User: The site is a mostly helical surface that mixes nonpolar side chains with polar and charged ones. How does a nanobody cover the greasy parts without stranding polar groups away from water? The target is a phage tail assembly chaperone from Fructilactobacillus, possibly a single domain of it.

Target sequence: MATLKLNLQNIGLKNTISLKKTVENRKKFSKLALKMNDVQIESTQEQLKELDDDTDVKIAELREKLAKTDSLVESVKLKKEIKRMNLQRELNELEKTPEDAKKAESLIDEMNQGLIDALGLSDEQADEFNSYAPSTFEIAQAVSYINSRFAGMSDADFKTATKEQSGAPQDPKAS

Starting nanobody: QVQLQESGGGLVQPGGSLRLSCAASGTDIRLHVMGWYRQAPGKERELVASISLNNFTIYAESVEGRFTISRDNVKNTLYLQMNSLKPEDTAMYYCRDFNEDSWGQGTQVTVSS

Predicted structure:
Amino acid sequence: MATLKLNLQNIGLKNTISLKKTVENRKKFSKLALKMNDVQIESTQEQLKELDDDTDVKIAELREKLAKTDSLVESVKLKKEIKRMNLQRELNELEKTPEDAKKAESLIDEMNQGLIDALGLSDEQADEFNSYAPSTFEIAQAVSYINSRFAGMSDADFKTATKEQSGAPQDPKAS
Amino acid sequence: QVQLQESGGGLVQPGGSLRLSCAASGTDIRLHVMGWYRQAPGKERELVASISLNNFTIYAESVEGRFTISRDNVKNTLYLQMNSLKPEDTAMYYCRDFNEDSWGQGTQVTVSS
């Protein structure tokens, strides 16, 4: 039965990992890639939601009105409205952060354990992995590499990815 | 069943640009490893670029910085943007779906003055 020898030093595994080239093993790593896509989808949807938020545009419009008015009463009214919009935006950010962090942590834990299980790591190898504490970006690279190797790419064909901006997943830690 | 149809090749002067397209049918490329290969006369087919499930890309050293692989999952189409073309880029270019072990028929790119 054919095997793949995988170099996973970028996630802290010092020795080559050997896996049988089976449909079952390929499916394990495809499922991990799907979980990573869920993380990327959620991050992208949040960025789109922030772009659809036109609070900054509305504040800019109010500041233009404020600059043009000679009325003291209107000036005070406009300043209060700008302050209200900024405070509401700040409150929204404070209310979202704990839930977003908790969801992200749970997804990361699932990916890490899923990768340990799919690679069939020994207790010693799992300790290496956990001590290295790979970032989500390093995990994404490893899952991409493994899937590419199961799909038929050789190590000679493979290089570290350098073009991440054209539709690439967003690294939660890098930006 | 699975069909990959390349287009966008042609004759171009050195320093020019071309954009290759690979329309896929009978398969969904969204979660596949996809790639572009090329074969020049008298040479072995070589990997030019690939893109993974997580949109991680790799490039052959000879094309890095000049070529960009991308895909449009809605149109189910893979692209290769080729800039700053050189005579040594002259080859037949093939689209590959690694997961289906499928190849297109190829599109010719010729770079000459």
């Amino acid at each position: 039965m054919a095997t793949l020898k995988l170099n996973l030093q970028n996630i802290g595994l010092k020795n080559t990992i050997s896996l049988k080239k089976t449909v079952e093993n390929r499916k394990k790593f495809s499922k991990l890639a799907l979980k990573m896509n869920d993380v990327q989808i959620e991050s992208t949807q949040e960025q789109l939601k922030e772009l659809d938020d036109d609070t900054d545009v509305k504040i800019a419009e109010l500041r233009e009105k404020l600059a043009k008015t000679d009325s003291l009463v209107e000036s005070v009214k406009l300043k209060k409205e700008i302050k209200r919009m900024n405070l509401q935006r700040e409150l929204n950010e404070l209310e979202k952060t704990p839930e977003d962090a908790k969801k992200a942590e749970s997804l990361i834990d699932e990916m890490n354990q899923g990768l340990i299980d799919a690679l069939g790591l020994s207790d010693e190898q799992a300790d290496e992995f956990n001590s290295y504490a790979p970032s989500t970006f390093e995990i994404a690279q490893a899952v991409s590499y493994i899937n590419s190797r199961f799909a038929g790419m050789s190590d000679a064909d493979f290089k570290t990815a350098t073009k991440e901006q054209s539709g690439a997943p967003q690294d939660p830690k890098a930006s | 069943q699975v069909q990959l149809q390349e287009s966008g090749g042609g004759l171009v002067q050195p320093g020019g640009s071309l954009r290759l397209s690979c329309a896929a049918s009978g398969t969904d490329i969204r979660l596949h490893v996809m790639g572009w290969y090329r074969q020049a006369p008298g040479k072995e087919r070589e990997l030019v670029a690939s893109i993974s499930l997580n949109n991680f890309t790799i490039y052959a050293e000879s094309v890095e910085g000049r070529f960009t692989i991308s895909r449009d999952n809605v149109k189910n189409t893979l692209y290769l943007q080729m800039n700053s073309l050189k005579p040594e880029d002259t080859a037949m270019y093939y689209c590959r779906d690694f997961n289906e072990d499928s190849w297109g028929q190829g599109t010719q790119v010729t770079v000459s003055s």

Expert: It has to match both shape and chemistry. All structures and binding outcomes here are computed, not measured. Numbering runs sequentially along each chain, without an antibody scheme.

At the start, the binder's CDR2 lays Phe56 against target Phe137, Ala140, Gln141 and Ser144, and Ile58 against target Phe158. Binder Val33 in CDR1 and Phe98 in CDR3 both meet target Ala151. Each trial alters the reference, meaning the best binder so far, and is compared with it.

User: Is S50T/N99D predicted to strengthen or weaken binding?

Expert: It is predicted to strengthen it greatly, and becomes the reference. In CDR3, Asn99 only grazes target Arg26 and Ala151, whereas Asp99 forms a salt bridge with the arginine and rests against the alanine. In CDR2, Thr50 keeps serine's contact with target Met153. The pose shifts, and binder Asn54 reaches target Ala33. Charge pairing is a plausible cause, though this trial doesn't separate the replacements.

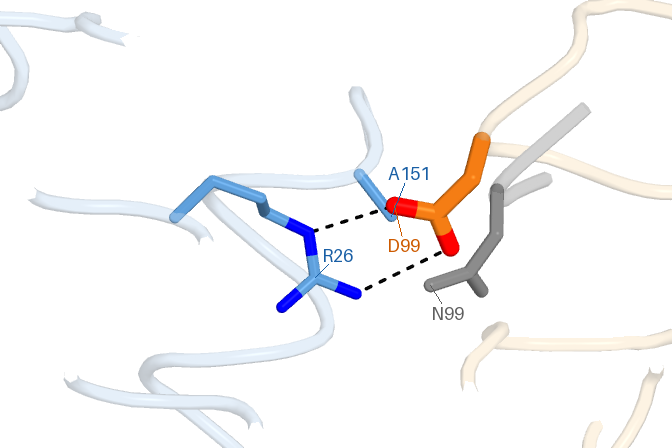
N99D beside target Arg26 and Ala151, with the old side chain gray, the new one orange and target residues blue. Only one of the repeated predictions is pictured each time, with dashes for its possible hydrogen bonds; the text follows the consensus of the predictions, so the two can differ.

User: Is binding preserved with I58L?

Expert: Yes, predicted binding is essentially preserved, and the reference stays. The pose moves, but either side chain at this CDR2 position lies against target Phe158. The two isomers apparently offer that ring similar nonpolar surfaces.

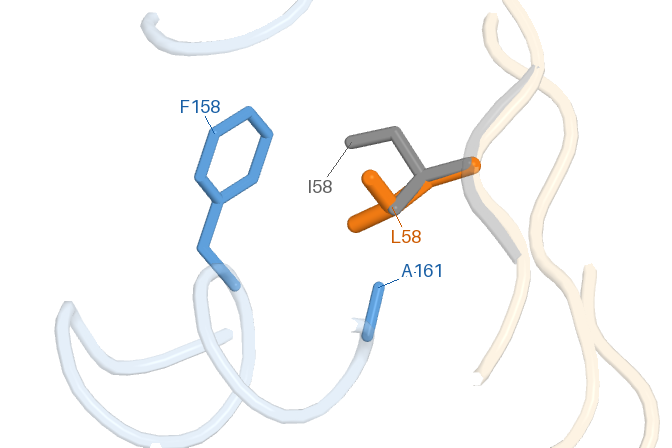
I58L near target Phe158 and Ala161, with the old binder laid onto the new pose.

User: Is D99G predicted to be the better binder?

Expert: No, it is predicted to be far worse. Glycine removes the carboxylate that pairs with target Arg26, and the binder has no reliable placement. The missing salt bridge is a likely cause, although glycine may also loosen CDR3.

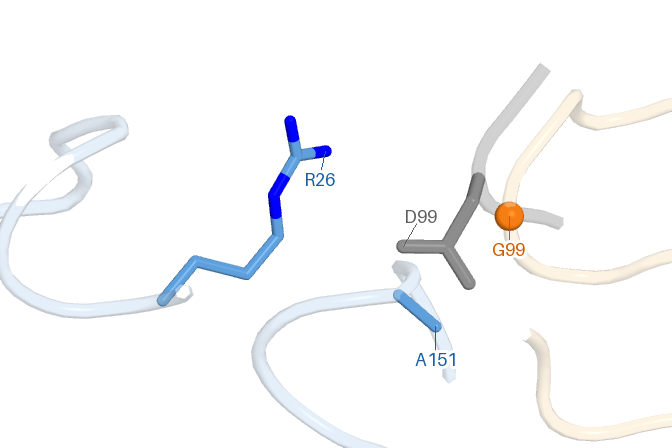
D99G with target Arg26 and Ala151.

User: Good or bad for binding: F98M?

Expert: Neither, by prediction, so the reference keeps Phe98. Its ring contacts target Ala151 and Met153, while methionine holds only the latter in a shifted pose. A flexible nonpolar chain seems an adequate substitute for the ring.

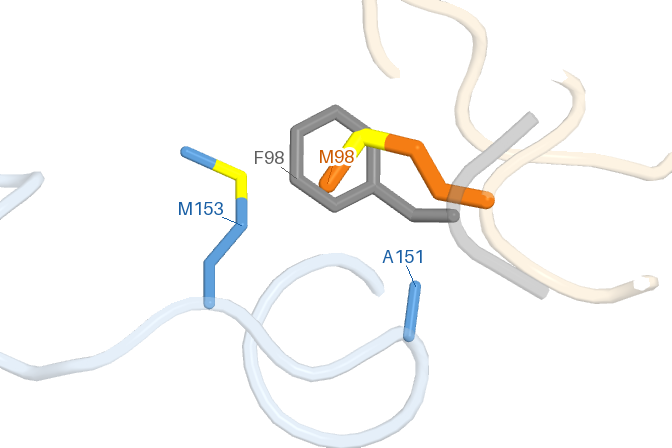
F98M with target Ala151 and Met153.

User: Does D99R strengthen or weaken binding?

Expert: It is predicted to weaken it sharply. A positive side chain replaces the negative partner of target Arg26, and no dependable pose emerges. Repulsion could contribute, but losing the acid is what this shares with the glycine variant.

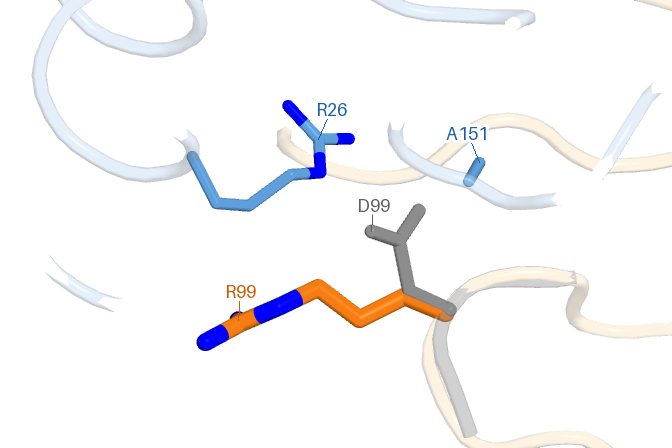
D99R laid onto the earlier design's pose, near target Arg26 and Ala151.

User: Does binding survive L31F?

Expert: Yes, it is modelled as about the same, and the reference is unchanged. In CDR1, Leu31 skims target Arg26 and Leu34, while phenylalanine settles against that leucine. Binder Ile58 and Glu61 also gain contacts with target Ala161 and Lys163, respectively. The added contacts bring no evident benefit.

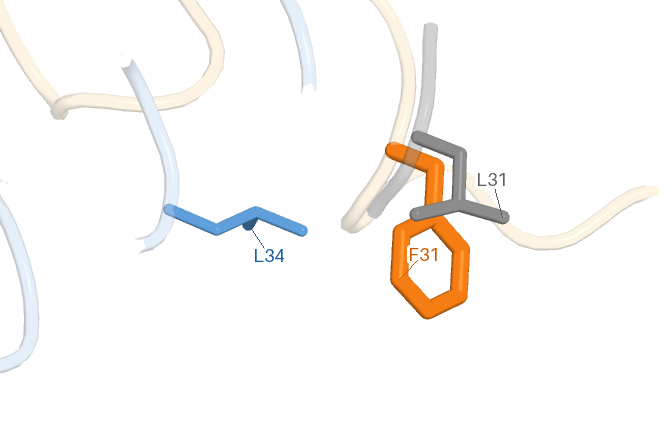
L31F with target Leu34.

User: Does D99S make a better binder?

Expert: No, a much worse one in the prediction, with no trustworthy pose. Serine can hydrogen-bond but cannot form aspartate's salt bridge to target Arg26. With glycine, arginine and serine all falling far short, the negative charge probably matters, and binder Asp99 stays.

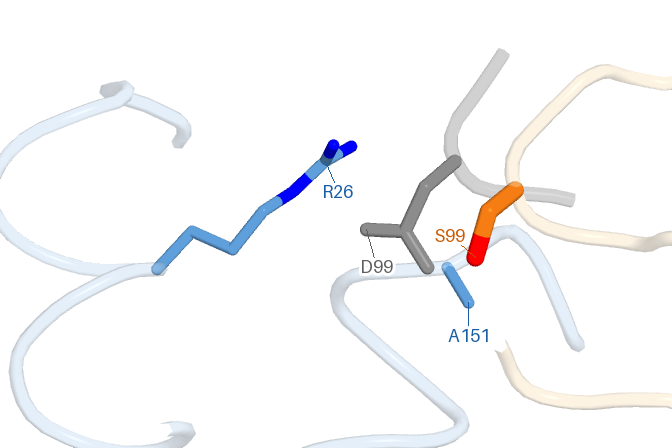
D99S with target Arg26 and Ala151.

User: Is V33S/F98Y good or bad for binding?

Expert: Very bad, as computed. Binder Val33 ordinarily touches target Asn147 and Ala151, and binder Phe98 touches target Ala151 and Met153. The variant's placement is uncertain. Both replacements add hydroxyls, which may be costly to bury around an alanine, but neither can be blamed individually.

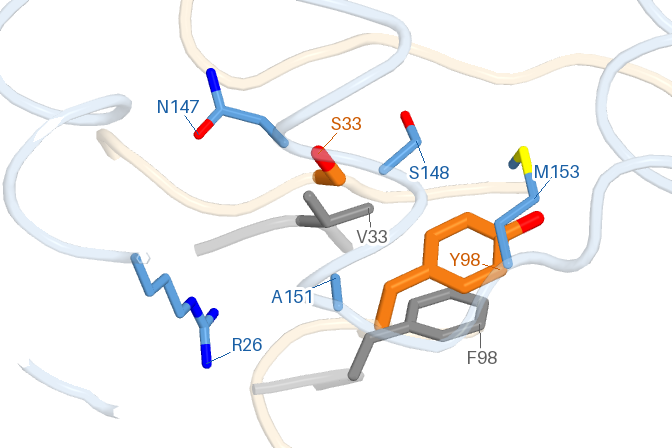
V33S/F98Y with target Asn147, Ser148, Ala151 and Met153.

User: Which way does V33I/F56I move binding?

Expert: Predicted binding drops steeply, and no clear pose remains. Binder position 33 grows beside target Asn147 and Ala151, while position 56 loses the ring that spans target Phe137, Ala140, Gln141 and Ser144. Crowding, loss of that broad face or both could be responsible.

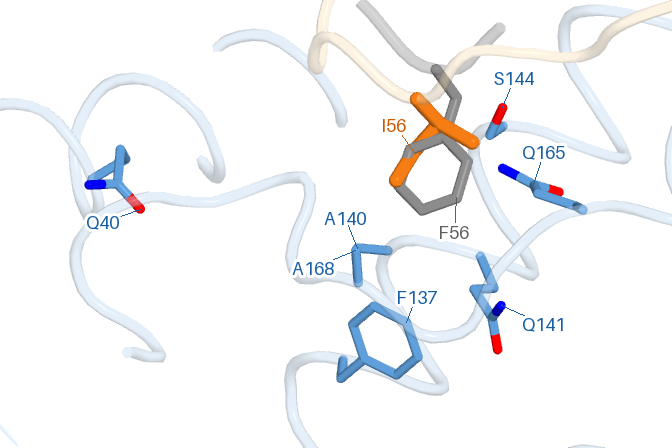
F56I with target Phe137, Ala140, Gln141 and Ser144.

User: Is binding retained with N54S/F98I?

Expert: No, it is predicted to be greatly reduced, with the binder's position unresolved. In CDR2, Asn54 contacts target Ala33 and Ser144 and hydrogen-bonds to the backbone of target Ala140. Serine may be too short for that, or branched isoleucine may fit poorly against target Ala151 and Met153. Neither is carried forward.

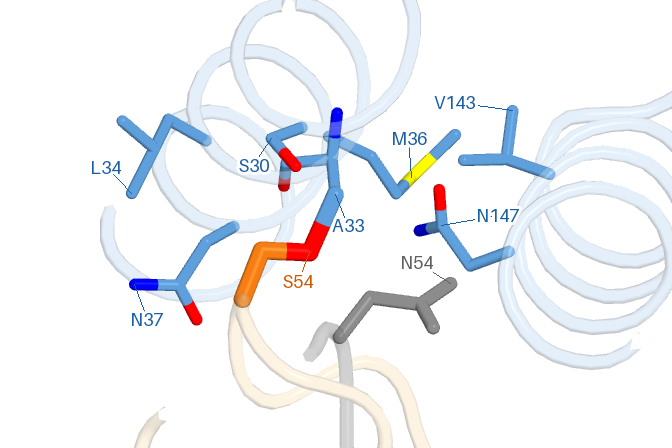
N54S with target Ala33, Met36, Asn37 and Val143.

User: Is T57P the better binder?

Expert: Yes, it is predicted better and becomes the reference. In CDR2, Thr57 brushes target Thr162 and Glu164, and proline merely brushes target Gln165, but the pose shifts. Binder Tyr37 gains a hydrogen bond to target Asp157, binder Leu53 meets target Leu34, and the backbone of binder Phe56 hydrogen-bonds to target Ser144. Binder Ser52 loses its hydrogen bond to that serine, and binder Thr50 leaves target Met153. Proline restricts the backbone, so it may act through loop shape.

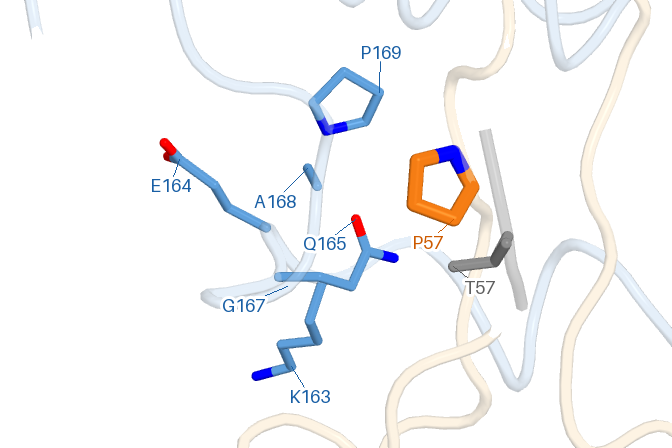
T57P with target Lys163, Glu164, Gln165 and Pro169.

User: Good or bad: I58L/F98M together?

Expert: Good, according to the prediction, and both enter the reference. Binder Leu58 keeps isoleucine's contacts with target Ser144, Tyr145 and Phe158 and adds Met153. Binder Met98 retains target Ala151 and Met153 but drops Gly152. Binder Leu31 now meets target Leu34, binder Thr50 hydrogen-bonds to target Ser148, and binder Tyr37 loses its bond to target Asp157.

Each replacement alone is neutral in the earlier reference. They may fit jointly around target Met153, or the benefit may depend on binder Pro57.

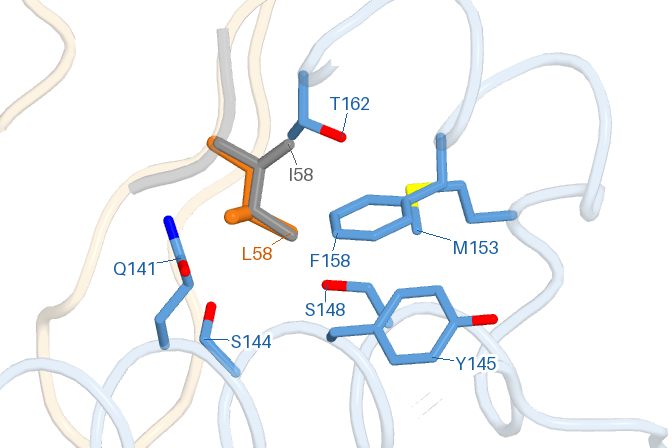
I58L with target Ser144, Tyr145, Met153 and Phe158.

User: Is N54R expected to strengthen or weaken binding?

Expert: It is expected to weaken it severely. Binder Asn54 now nestles against target Ala33 and Met36 while hydrogen-bonding to the backbone of target Ala140. Arginine yields no convincing pose, perhaps because a long, charged chain cannot reproduce the compact amide's fit.

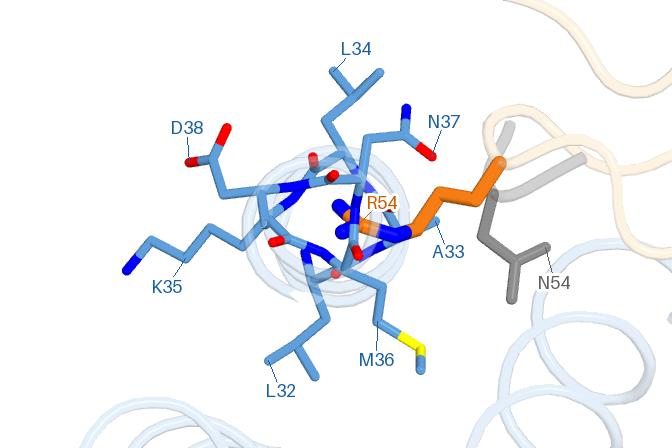
N54R laid onto the earlier design's pose, near target Ala33, Met36 and Asn37.

User: Is binding preserved with S52N/Y59L?

Expert: No, modelled binding is much reduced. In CDR2, Ser52 simply touches target Ser144, while asparagine adds hydrogen bonds to target Ser144, Asn147 and Ser148. Binder position 59 stays peripheral, near target Ala161. Binder Val33 loses target Ser148, and binder Asn54 loses target Met36. The new bonds may come at the expense of neighboring packing, but the contacts don't clearly explain so large a drop.

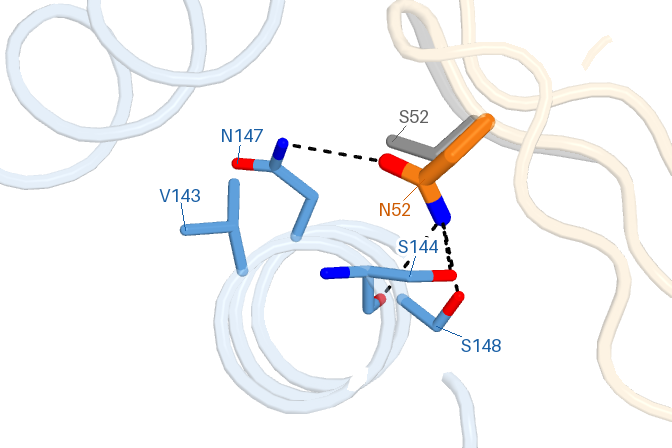
S52N with target Ser144, Asn147 and Ser148.

User: Does L53F/N54P give a better binder?

Expert: No, it is predicted far worse and lacks a settled pose. In CDR2, Leu53 lies against target Ser30 and Leu34, with a backbone hydrogen bond to target Asn37. Phenylalanine adds bulk there, while proline removes the neighboring amide side chain and constrains the loop. Either could disrupt the fit.

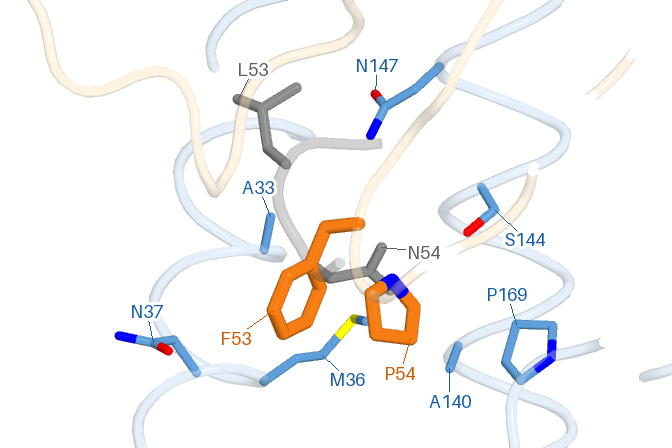
L53F/N54P with target Ala33, Met36, Asn37 and Ala140.

User: Is N55F good or bad for binding?

Expert: Bad, in the prediction. In CDR2, Asn55 hardly reaches target Asn37, whereas phenylalanine presses against it. Binder Glu61 gains target Thr160, but binder Leu31 loses target Leu34. Covering a polar amide with a nonpolar ring may be a poor trade, and the reference stands.

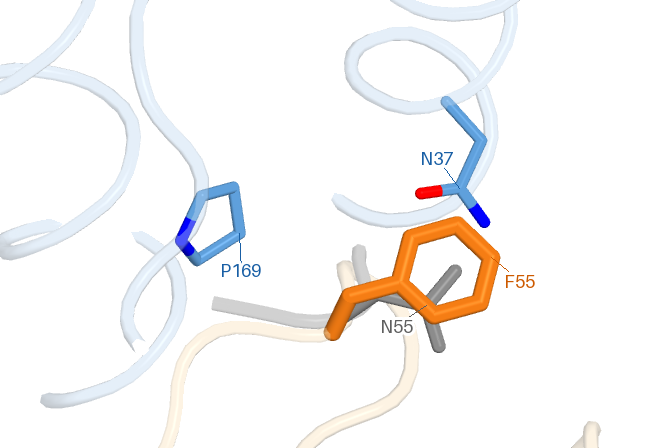
N55F with target Asn37 and Pro169.

User: Does I29L/V33D strengthen or weaken binding?

Expert: It is predicted to weaken it greatly, leaving no reliable arrangement. In CDR1, Ile29 has no consistent target contact, while Val33 sits against target Asn147, Ser148 and Ala151. Burying a carboxylate on that uncharged patch is probably costly, though an effect of I29L on the loop can't be excluded.

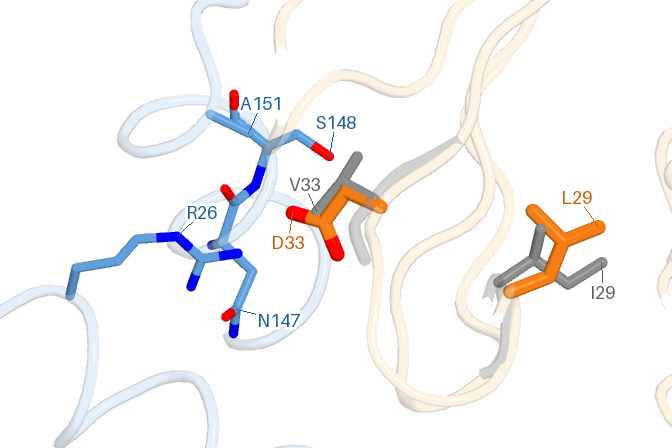
I29L/V33D laid onto the earlier design's pose, near target Asn147, Ser148 and Ala151.

User: Is binding preserved with L53F alone?

Expert: No, computed binding is far lower, so leucine stays. Phenylalanine keeps the contacts with target Ser30 and Leu34 and the backbone hydrogen bond to target Asn37, and even adds target Ala33. These contacts don't explain the loss, though the ring may simply be too bulky.

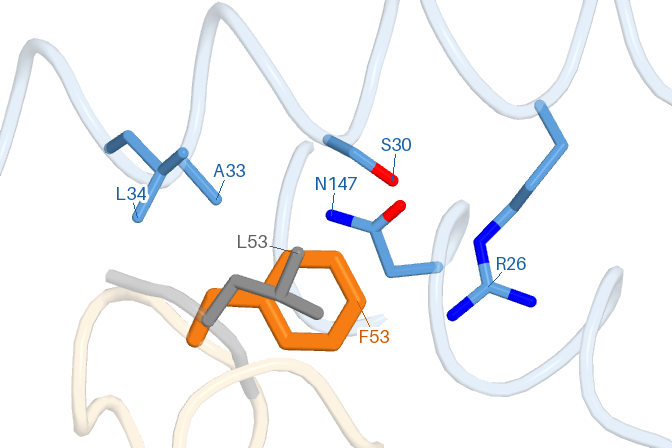
L53F with target Ser30, Ala33 and Leu34.

User: Which design is best overall, and what does this target want?

Expert: The best carries S50T/T57P/I58L/F98M/N99D. It is predicted to bind far better than the start, with a confidently modelled interface.

Its sequence: QVQLQESGGGLVQPGGSLRLSCAASGTDIRLHVMGWYRQAPGKERELVATISLNNFPLYAESVEGRFTISRDNVKNTLYLQMNSLKPEDTAMYYCRDMDEDSWGQGTQVTVSS

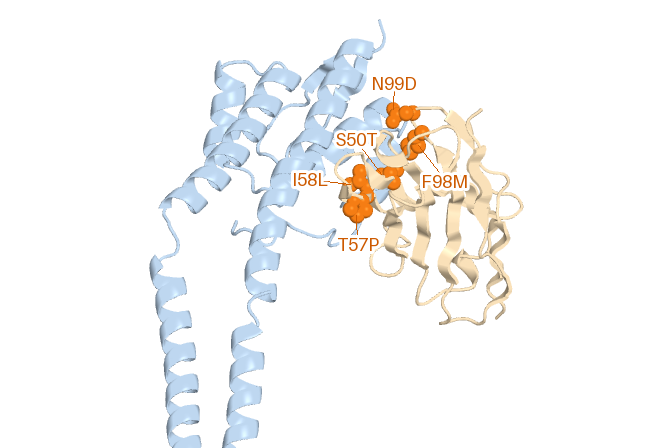
The final complex, with the target pale blue, the binder pale orange and side chains that differ from the start as orange spheres.

The predictions favor an acid at binder position 99, facing target Arg26. They also favor nonpolar side chains around target Met153, supplied by binder Leu58, Met98 and framework Leu47. The gain from I58L and F98M appears only when they are combined in a binder with Pro57, which itself hardly touches the target.

CDR2 carries much of the remaining interface. The favored binder has Thr50 hydrogen-bonding to target Ser148, an aliphatic Leu53 against target Ser30 and Leu34, and a compact, polar Asn54 at the backbone of target Ala140. It also keeps a small nonpolar Val33, a small Ser52 and an aromatic Phe56, although those three are tested only in paired replacements.

The predictions disfavor removing the binder's acid at 99, placing phenylalanine at 53 or 55, and putting arginine at 54. Less certainly, they disfavor polar side chains at binder position 33. Extra contacts or hydrogen bonds alone are no assurance of better predicted binding.